# Substitutions in a helical minibinder against a ribonuclease

The starting design is a 77-residue helical minibinder, modelled against a mostly loop-covered face of a ribonuclease.

Target sequence: MRIPPRITRLASVSALAAALLVGGSVTGVANAAPAAAPAAVGPAAYSVAAIGDICYSKLPSQAHDTLDLIAKNGPFPYPQDGTVFQNREGILPKQGTGYYHEYTVKTPGSSNRGARRIVTGERSQEDYYTADHYRSFDLVDHSC

Starting binder: QEYDDDDWAIDDLRHYARYLRRMLADGRRAARDPRDRRHMLREIRYLFKTARTIKDPRRRARALRDVNALYREVLAQ

Co-folded model of the target and the binder:
Amino acid sequence: MRIPPRITRLASVSALAAALLVGGSVTGVANAAPAAAPAAVGPAAYSVAAIGDICYSKLPSQAHDTLDLIAKNGPFPYPQDGTVFQNREGILPKQGTGYYHEYTVKTPGSSNRGARRIVTGERSQEDYYTADHYRSFDLVDHSC
Amino acid sequence: QEYDDDDWAIDDLRHYARYLRRMLADGRRAARDPRDRRHMLREIRYLFKTARTIKDPRRRARALRDVNALYREVLAQ
Repeated sequence: MRIPPRITRLASVSALAAALLVGGSVTGVANAAPAAAPAAVGPAAYSVAAIGDICYSKLPSQAHDTLDLIAKNGPFPYPQDGTVFQNREGILPKQGTGYYHEYTVKTPGSSNRGARRIVTGERSQEDYYTADHYRSFDLVDHSC
Repeated sequence: QEYDDDDWAIDDLRHYARYLRRMLADGRRAARDPRDRRHMLREIRYLFKTARTIKDPRRRARALRDVNALYREVLAQ
């Protein structure tokens, strides 16, 4: 299997709305639930909405640089750029292998690649930002 | 919970070591496609560079040994 998708540039609508579902029970973050929360051991009580949001304008300028490189399919400064992101911890919505790809966001003054990344999904404008080496993500809102 | 540059370098090495080992375990694709083999060797060269930035000498030595083991696995393809 080759390392594919530096050429995959999907610009469709974000699929982030997906809630995590586990074991016959629904694991959701939809907190519109009225006072009927008890008894349901499963899904709603364990919902983890680990994805925040960040306006494009609030990203560091180096993340803008990375997004520009992604849009034009490189060239990328690091050989790790464009590799498949496995989402092993399941923080991002569950998707098939090869759906997510990762790219370096430069950290000024760092002696190495630092901890900042963009992870892309296949939908239009589906970009996630992490500043802590994949421990948490914000969905980039390209409209602000 | 304060991560320093050495902690991030080690996380990055582990992250890409797992990725490269998955590529190797997915058959012998690097051996069948020279572009994939050249790319894996470029990644390994960068992993050596990353390991050399580790300031703590004991952690650096361990990281260099781990990257060298991965390099030998790629060469054995």

The binder's first helix supplies most of the interface, lying across target residues that include Glu102, Arg113, Arg117 and the stretch from Asp132 to Arg135. Its third helix rests against the target loop around Pro79. All structures and outcomes here are computed, and none comes from a binding measurement. Each variant is compared with the parent, meaning the best design up to that point.

## 1. Y19L

Binder Tyr19, in the first helix, rests against target Thr83. With leucine there, the variant scores far below the parent and has no reliable bound pose. Leucine keeps hydrophobic bulk but is shorter and has no polar tip, which may suit this polar loop poorly. Tyrosine stays.

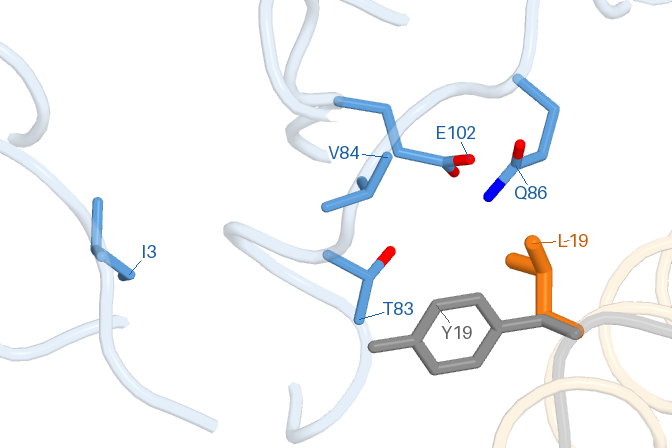
Y19L near target Thr83, Val84 and Gln86, with the old side chain in gray, the new one in orange and target residues in blue. Each close-up shows one of several predicted models, with close polar atoms joined by dashes; some don't hold up in repeat predictions, and the text doesn't count them.

## 2. E43Q

Glu43, in the binder's third helix, lies against target Pro79. Swapping its carboxylate for an amide makes the modelled interaction much stronger. Gln43 keeps the Pro79 contact, hydrogen-bonds to that residue's backbone and also packs against target Gln80. The likely reason is that an amide can donate a hydrogen bond to a backbone carbonyl, which a charged glutamate cannot. E43Q is carried forward.

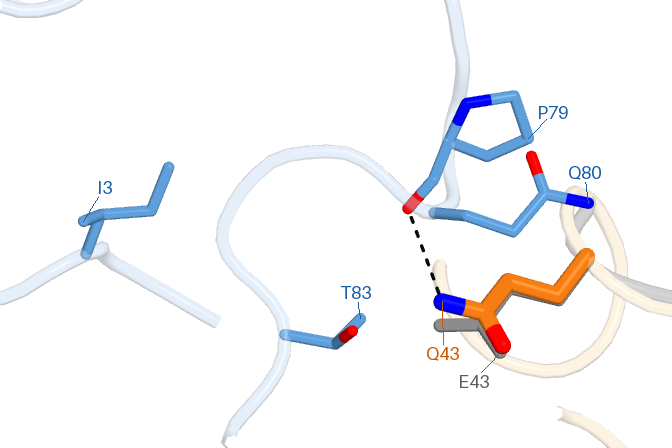
E43Q beside target Pro79, Gln80 and Thr83.

## 3. A9T

Ala9, in the binder's first helix, only grazes target Asn112. The threonine variant is a far poorer predicted binder, and the model cannot place it with confidence. So light a contact does not explain the loss. Threonine branches at its beta carbon, so it may crowd the site or unsettle the helix. The parent keeps alanine.

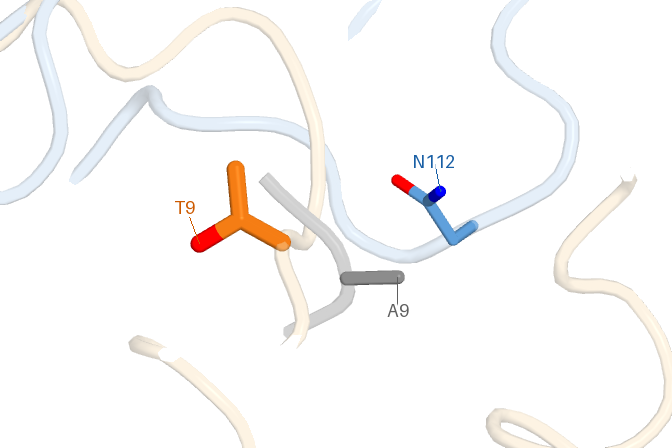
A9T near target Asn112, overlaid on the parent's pose.

## 4. Y46R

In the parent, Tyr46 of the binder's third helix packs against target Pro79. Arginine here makes the modelled interaction much weaker, leaving no dependable pose. Aromatic rings stack well on proline, and a flexible, charged chain is probably a poor replacement, particularly with target Arg113 nearby. The substitution is dropped.

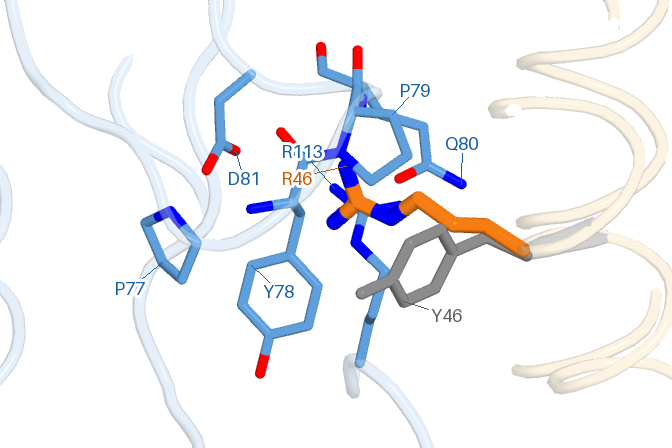
Y46R with target Tyr78, Pro79, Gln80 and Arg113, overlaid on the parent's pose.

## 5. H15V

Binder His15 sits among target Phe85, Glu102, His133 and Tyr134, and hydrogen-bonds to Glu102. The valine variant scores far below the parent. No trustworthy complex emerges, plausibly because valine has neither the reach to fill this site nor a donor for the glutamate. Histidine is retained.

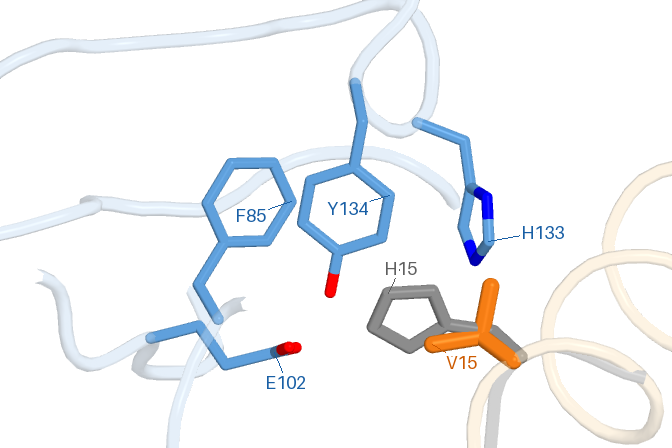
H15V among target Phe85, Glu102, His133 and Tyr134, overlaid on the parent's pose.

## 6. R35A

Arg35, in the binder's third helix, has no persistent contact with the target in the parent. Trimming it to alanine leaves the modelled interaction essentially unchanged. Alanine makes no lasting contact either, so this side chain appears to contribute little to the interface. The parent stands.

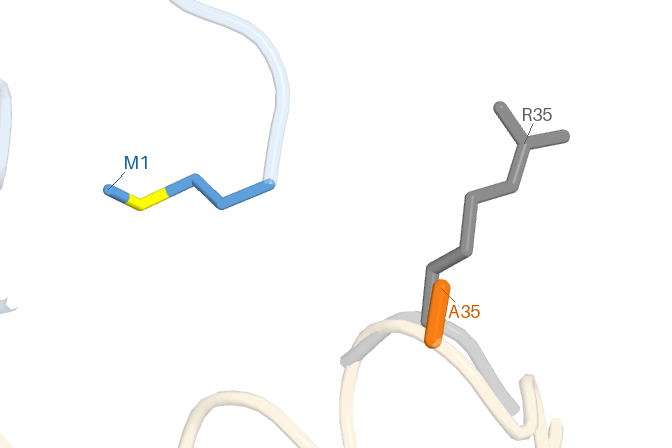
R35A with target Met1.

## 7. R18F

Arg18, in the binder's first helix, lies close to target Arg88, putting like charges together. Phenylalanine in its place gives a poorer predicted binder. The ring packs on target Gln86 and Arg88, but the pose moves and binder Tyr16 loses its hydrogen bond to target Tyr134. The rearrangement seems to cost more than relieving the repulsion gains, and Arg18 stays.

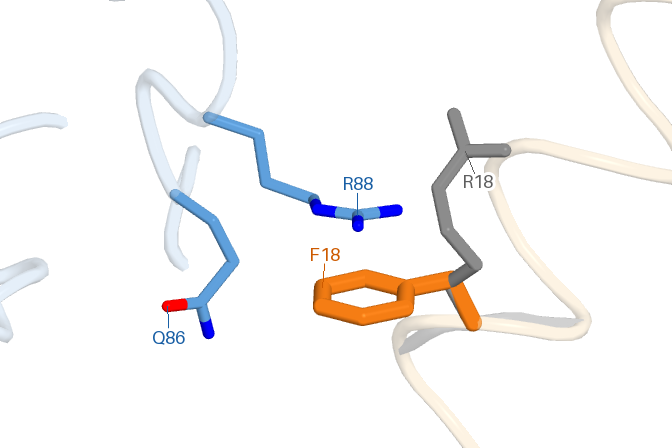
R18F beside target Gln86 and Arg88, with the parent binder overlaid on the variant's pose.

## 8. D12I

Binder Asp12 forms salt bridges with target Arg113 and Arg117 and a hydrogen bond with His133. With isoleucine, the modelled interaction gets much weaker and the binder's placement becomes uncertain. A hydrocarbon side chain can replace none of those bonds, and would probably leave the arginines shielded from water without a countercharge. Aspartate is kept.

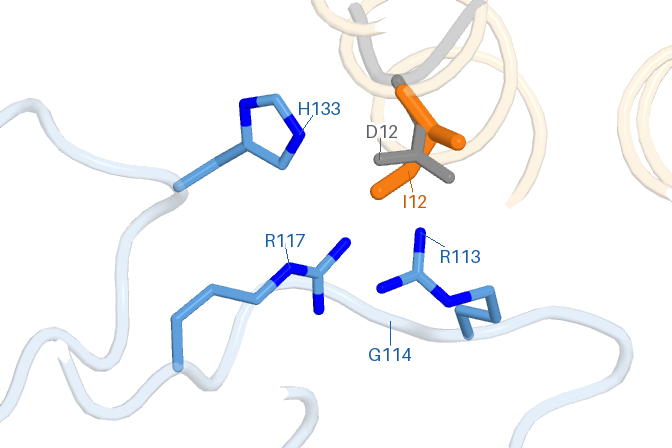
D12I facing target Arg113, Arg117 and His133, overlaid on the parent's pose.

## 9. H39I

His39, in the binder's third helix, only brushes target Pro79 and Thr83 in the parent. The isoleucine variant scores about level with it. Ile39 makes a glancing contact with target Met1, and in a shifted pose binder Arg18 packs on target Arg88 and binder Tyr46 on target Gln80. These additions bring no clear net benefit, so the parent is unchanged.

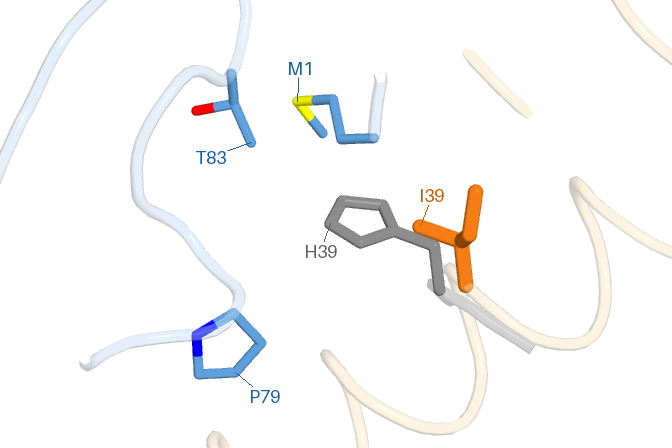
H39I with target Met1, Pro79 and Thr83.

## 10. Y16W

Binder Tyr16 packs against target Gln80, Glu102 and Arg113, and hydrogen-bonds to Glu102, Arg113 and Tyr134. Tryptophan here makes a better predicted binder. The pose adjusts, and Trp16 lies against Gln80, Thr83 and Glu102. The tyrosine's hydrogen bonds are gone, as is the one from binder Gln43 to the Pro79 backbone. The broader ring may cover this surface well enough to outweigh those losses. Y16W joins E43Q in the parent.

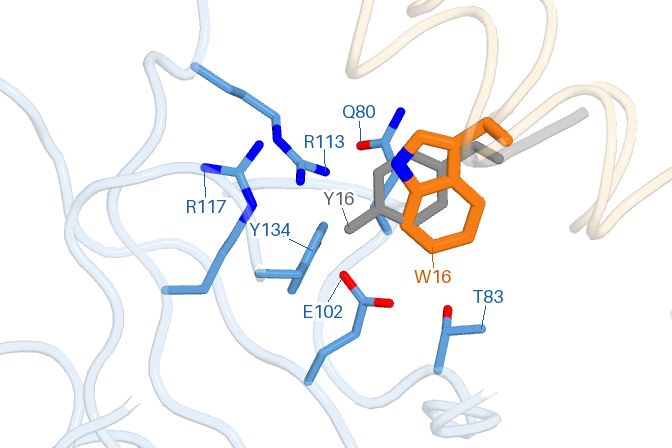
Y16W among target Gln80, Thr83, Glu102, Arg113 and Tyr134.

## 11. D11L

Asp11, in the binder's first helix, packs on target His133 and forms a salt bridge with Arg135. Leucine makes the modelled interaction weaker. It preserves the packing on His133 but cannot pair with the arginine, which is the likely cost. Asp11 remains.

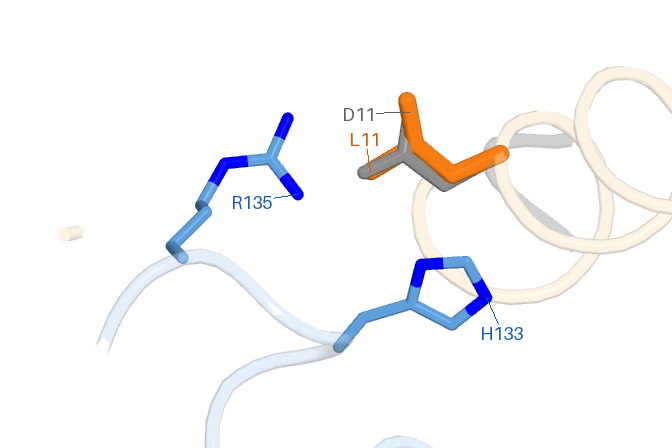
D11L beside target His133 and Arg135.

## 12. D11N

The same aspartate, with its His133 contact and Arg135 salt bridge, now becomes asparagine. This variant scores far below the parent and yields no reliable pose. Asparagine has nearly the same shape without the charge, so both replacements point to the carboxylate as important. The contacts do not establish why asparagine fares so badly. It is not carried forward.

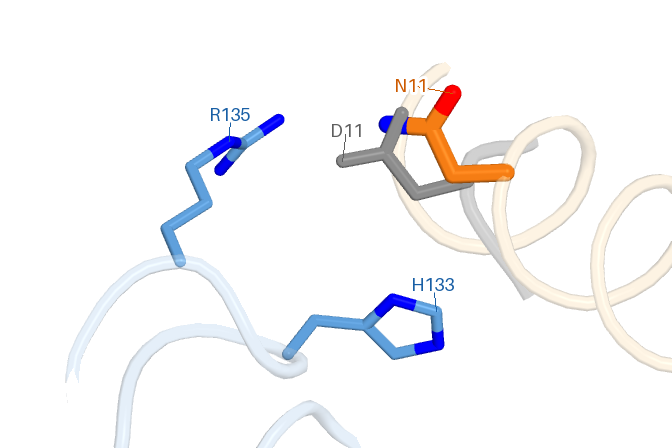
D11N with target His133 and Arg135.

## 13. Y19Q

Binder Tyr19, still resting on target Thr83, is changed to glutamine. Predicted binding stays about the same. Gln19 hydrogen-bonds to the backbone of target Val84 and binder Gln43 regains its bond to the Pro79 backbone, while binder Arg22 loses its bond to target Gln86. Taken with Y19L, made in an earlier parent, this suggests that a long side chain with a polar end matters more here than the ring itself. The parent keeps tyrosine.

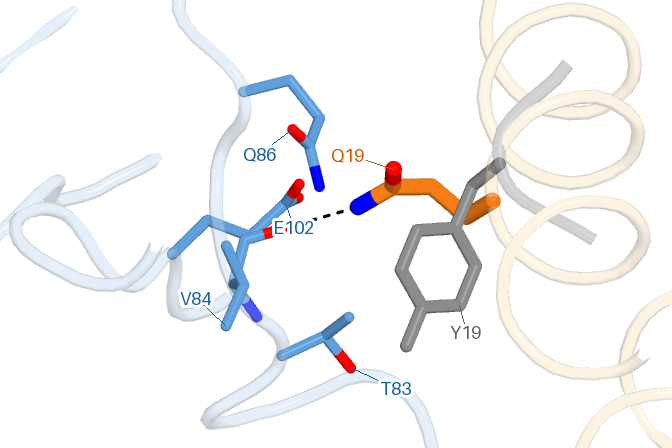
Y19Q near target Thr83, Val84 and Gln86.

## 14. H15N

Binder His15 packs against target Phe85, His133 and Tyr134 and hydrogen-bonds to Glu102. Asparagine gives a much poorer predicted binder. Asn15 holds no stable contact with the target, and the binder's Tyr3 and Asp5 lose their hydrogen bonds to target Arg135 and Asn112. Binder Trp8 trades target Asp132 for Asn112 and Gly114, and Gln43 recovers its Pro79 backbone bond.

Since both valine and asparagine do badly, polarity alone seems insufficient, and the site probably needs the reach and flat face of the ring. Histidine stays.

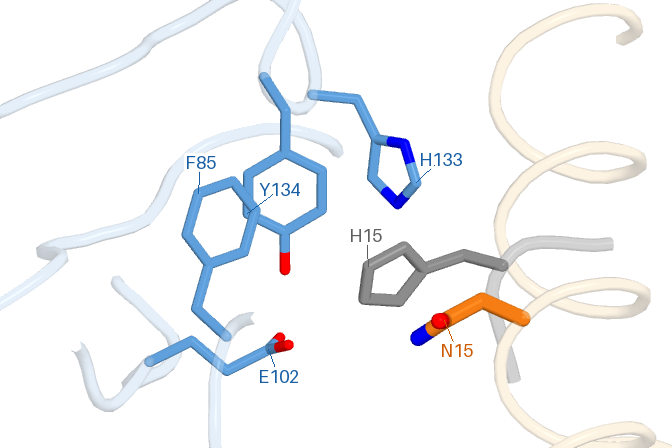
H15N among target Phe85, Glu102, His133 and Tyr134.

## 15. W8D

Trp8, near the start of the binder's first helix, covers target Ala115, Asp132 and His133. With aspartate, the modelled interaction is far weaker and no convincing pose is found. The substitution removes a large packing surface and puts a negative charge near Asp132, and either could be responsible. Tryptophan is retained.

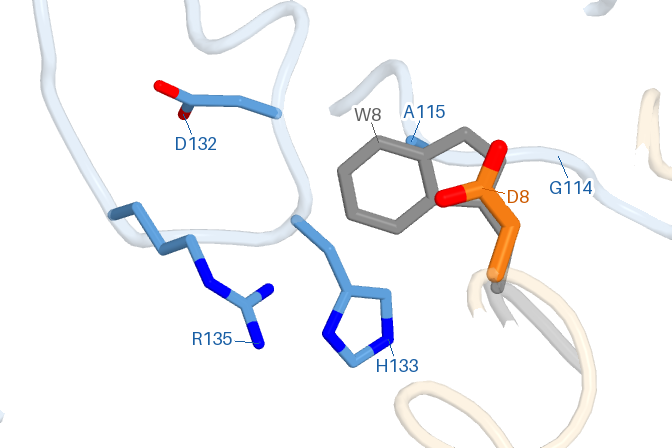
W8D near target Ala115, Asp132 and His133, overlaid on the parent's pose.

## 16. D5N

Binder Asp5 has a backbone hydrogen bond with target Asn112. The asparagine variant scores much like the parent. Asn5 only skims target Ser110, Ser111 and Asn112. As the pose shifts, binder Thr53 gains a hydrogen bond to Asn112, and binder Arg22 moves away from target Gln86 and Arg88. The charge at position 5 appears dispensable, but removing it offers no advantage, so the parent stands.

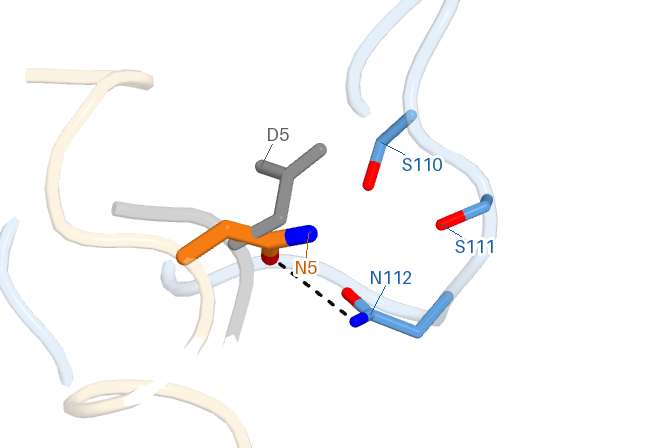
D5N beside target Ser110, Ser111 and Asn112.

## 17. L47E

Leu47, in the binder's third helix, is at the edge of contact with target Gln80. With glutamate, the variant scores above the parent. Glu47 hydrogen-bonds to Gln80, although binder His39 loses a bond to the Pro79 backbone that it makes in this parent. A carboxylate can accept a hydrogen bond from the glutamine's amide, which probably makes better use of this position than leucine does. L47E is kept.

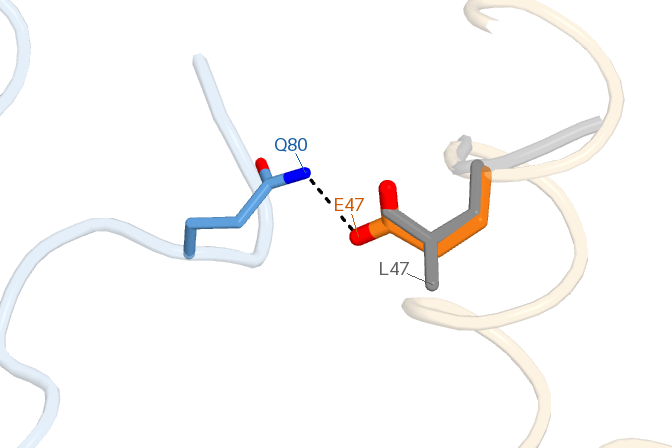
L47E beside target Gln80.

## The resulting design and what the target favors

The best design is Y16W/E43Q/L47E, a far better predicted binder than the start, with a confidently modelled interface.

Final binder: QEYDDDDWAIDDLRHWARYLRRMLADGRRAARDPRDRRHMLRQIRYEFKTARTIKDPRRRARALRDVNALYREVLAQ

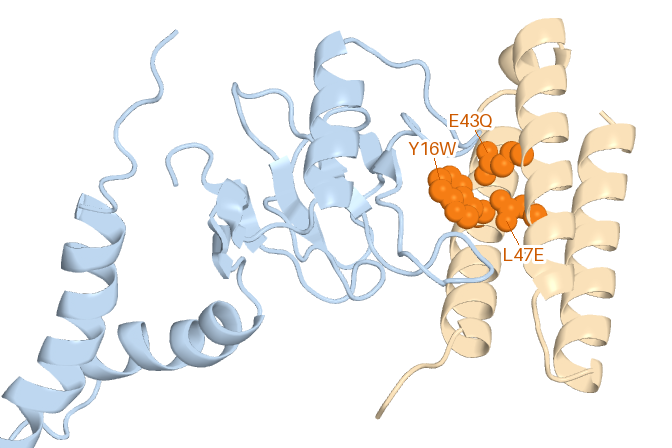
The whole final complex, with the target in pale blue, the binder in pale orange and the side chains that differ from the start as orange spheres.

The predictions favor a first helix that combines rings with well-placed acids. Binder Trp8 supplies a broad surface against target Ala115, Asp132 and His133, while binder His15 packs among Phe85, His133 and Tyr134 and bonds to Glu102. Binder Asp11 and Asp12 provide negative charges for target Arg135 and for Arg113 and Arg117, respectively.

All the retained substitutions contact target Gln80. Around that residue and Pro79, the models favor tryptophan at binder position 16, a neutral amide at 43, tyrosine at 46 and a hydrogen-bond acceptor such as glutamate at 47. Position 19 accepts tyrosine or glutamine, and positions 5, 35 and 39 tolerate the substitutions tried.

In these predictions, the changes to avoid are neutralizing Asp11 or Asp12, replacing the rings at 8 or 15 with small side chains, and placing threonine at 9, leucine at 19 or arginine at 46. Phenylalanine at 18 is also disfavored, even though it removes a like-charge pairing, so a local change is best judged by its effect on the whole modelled interface.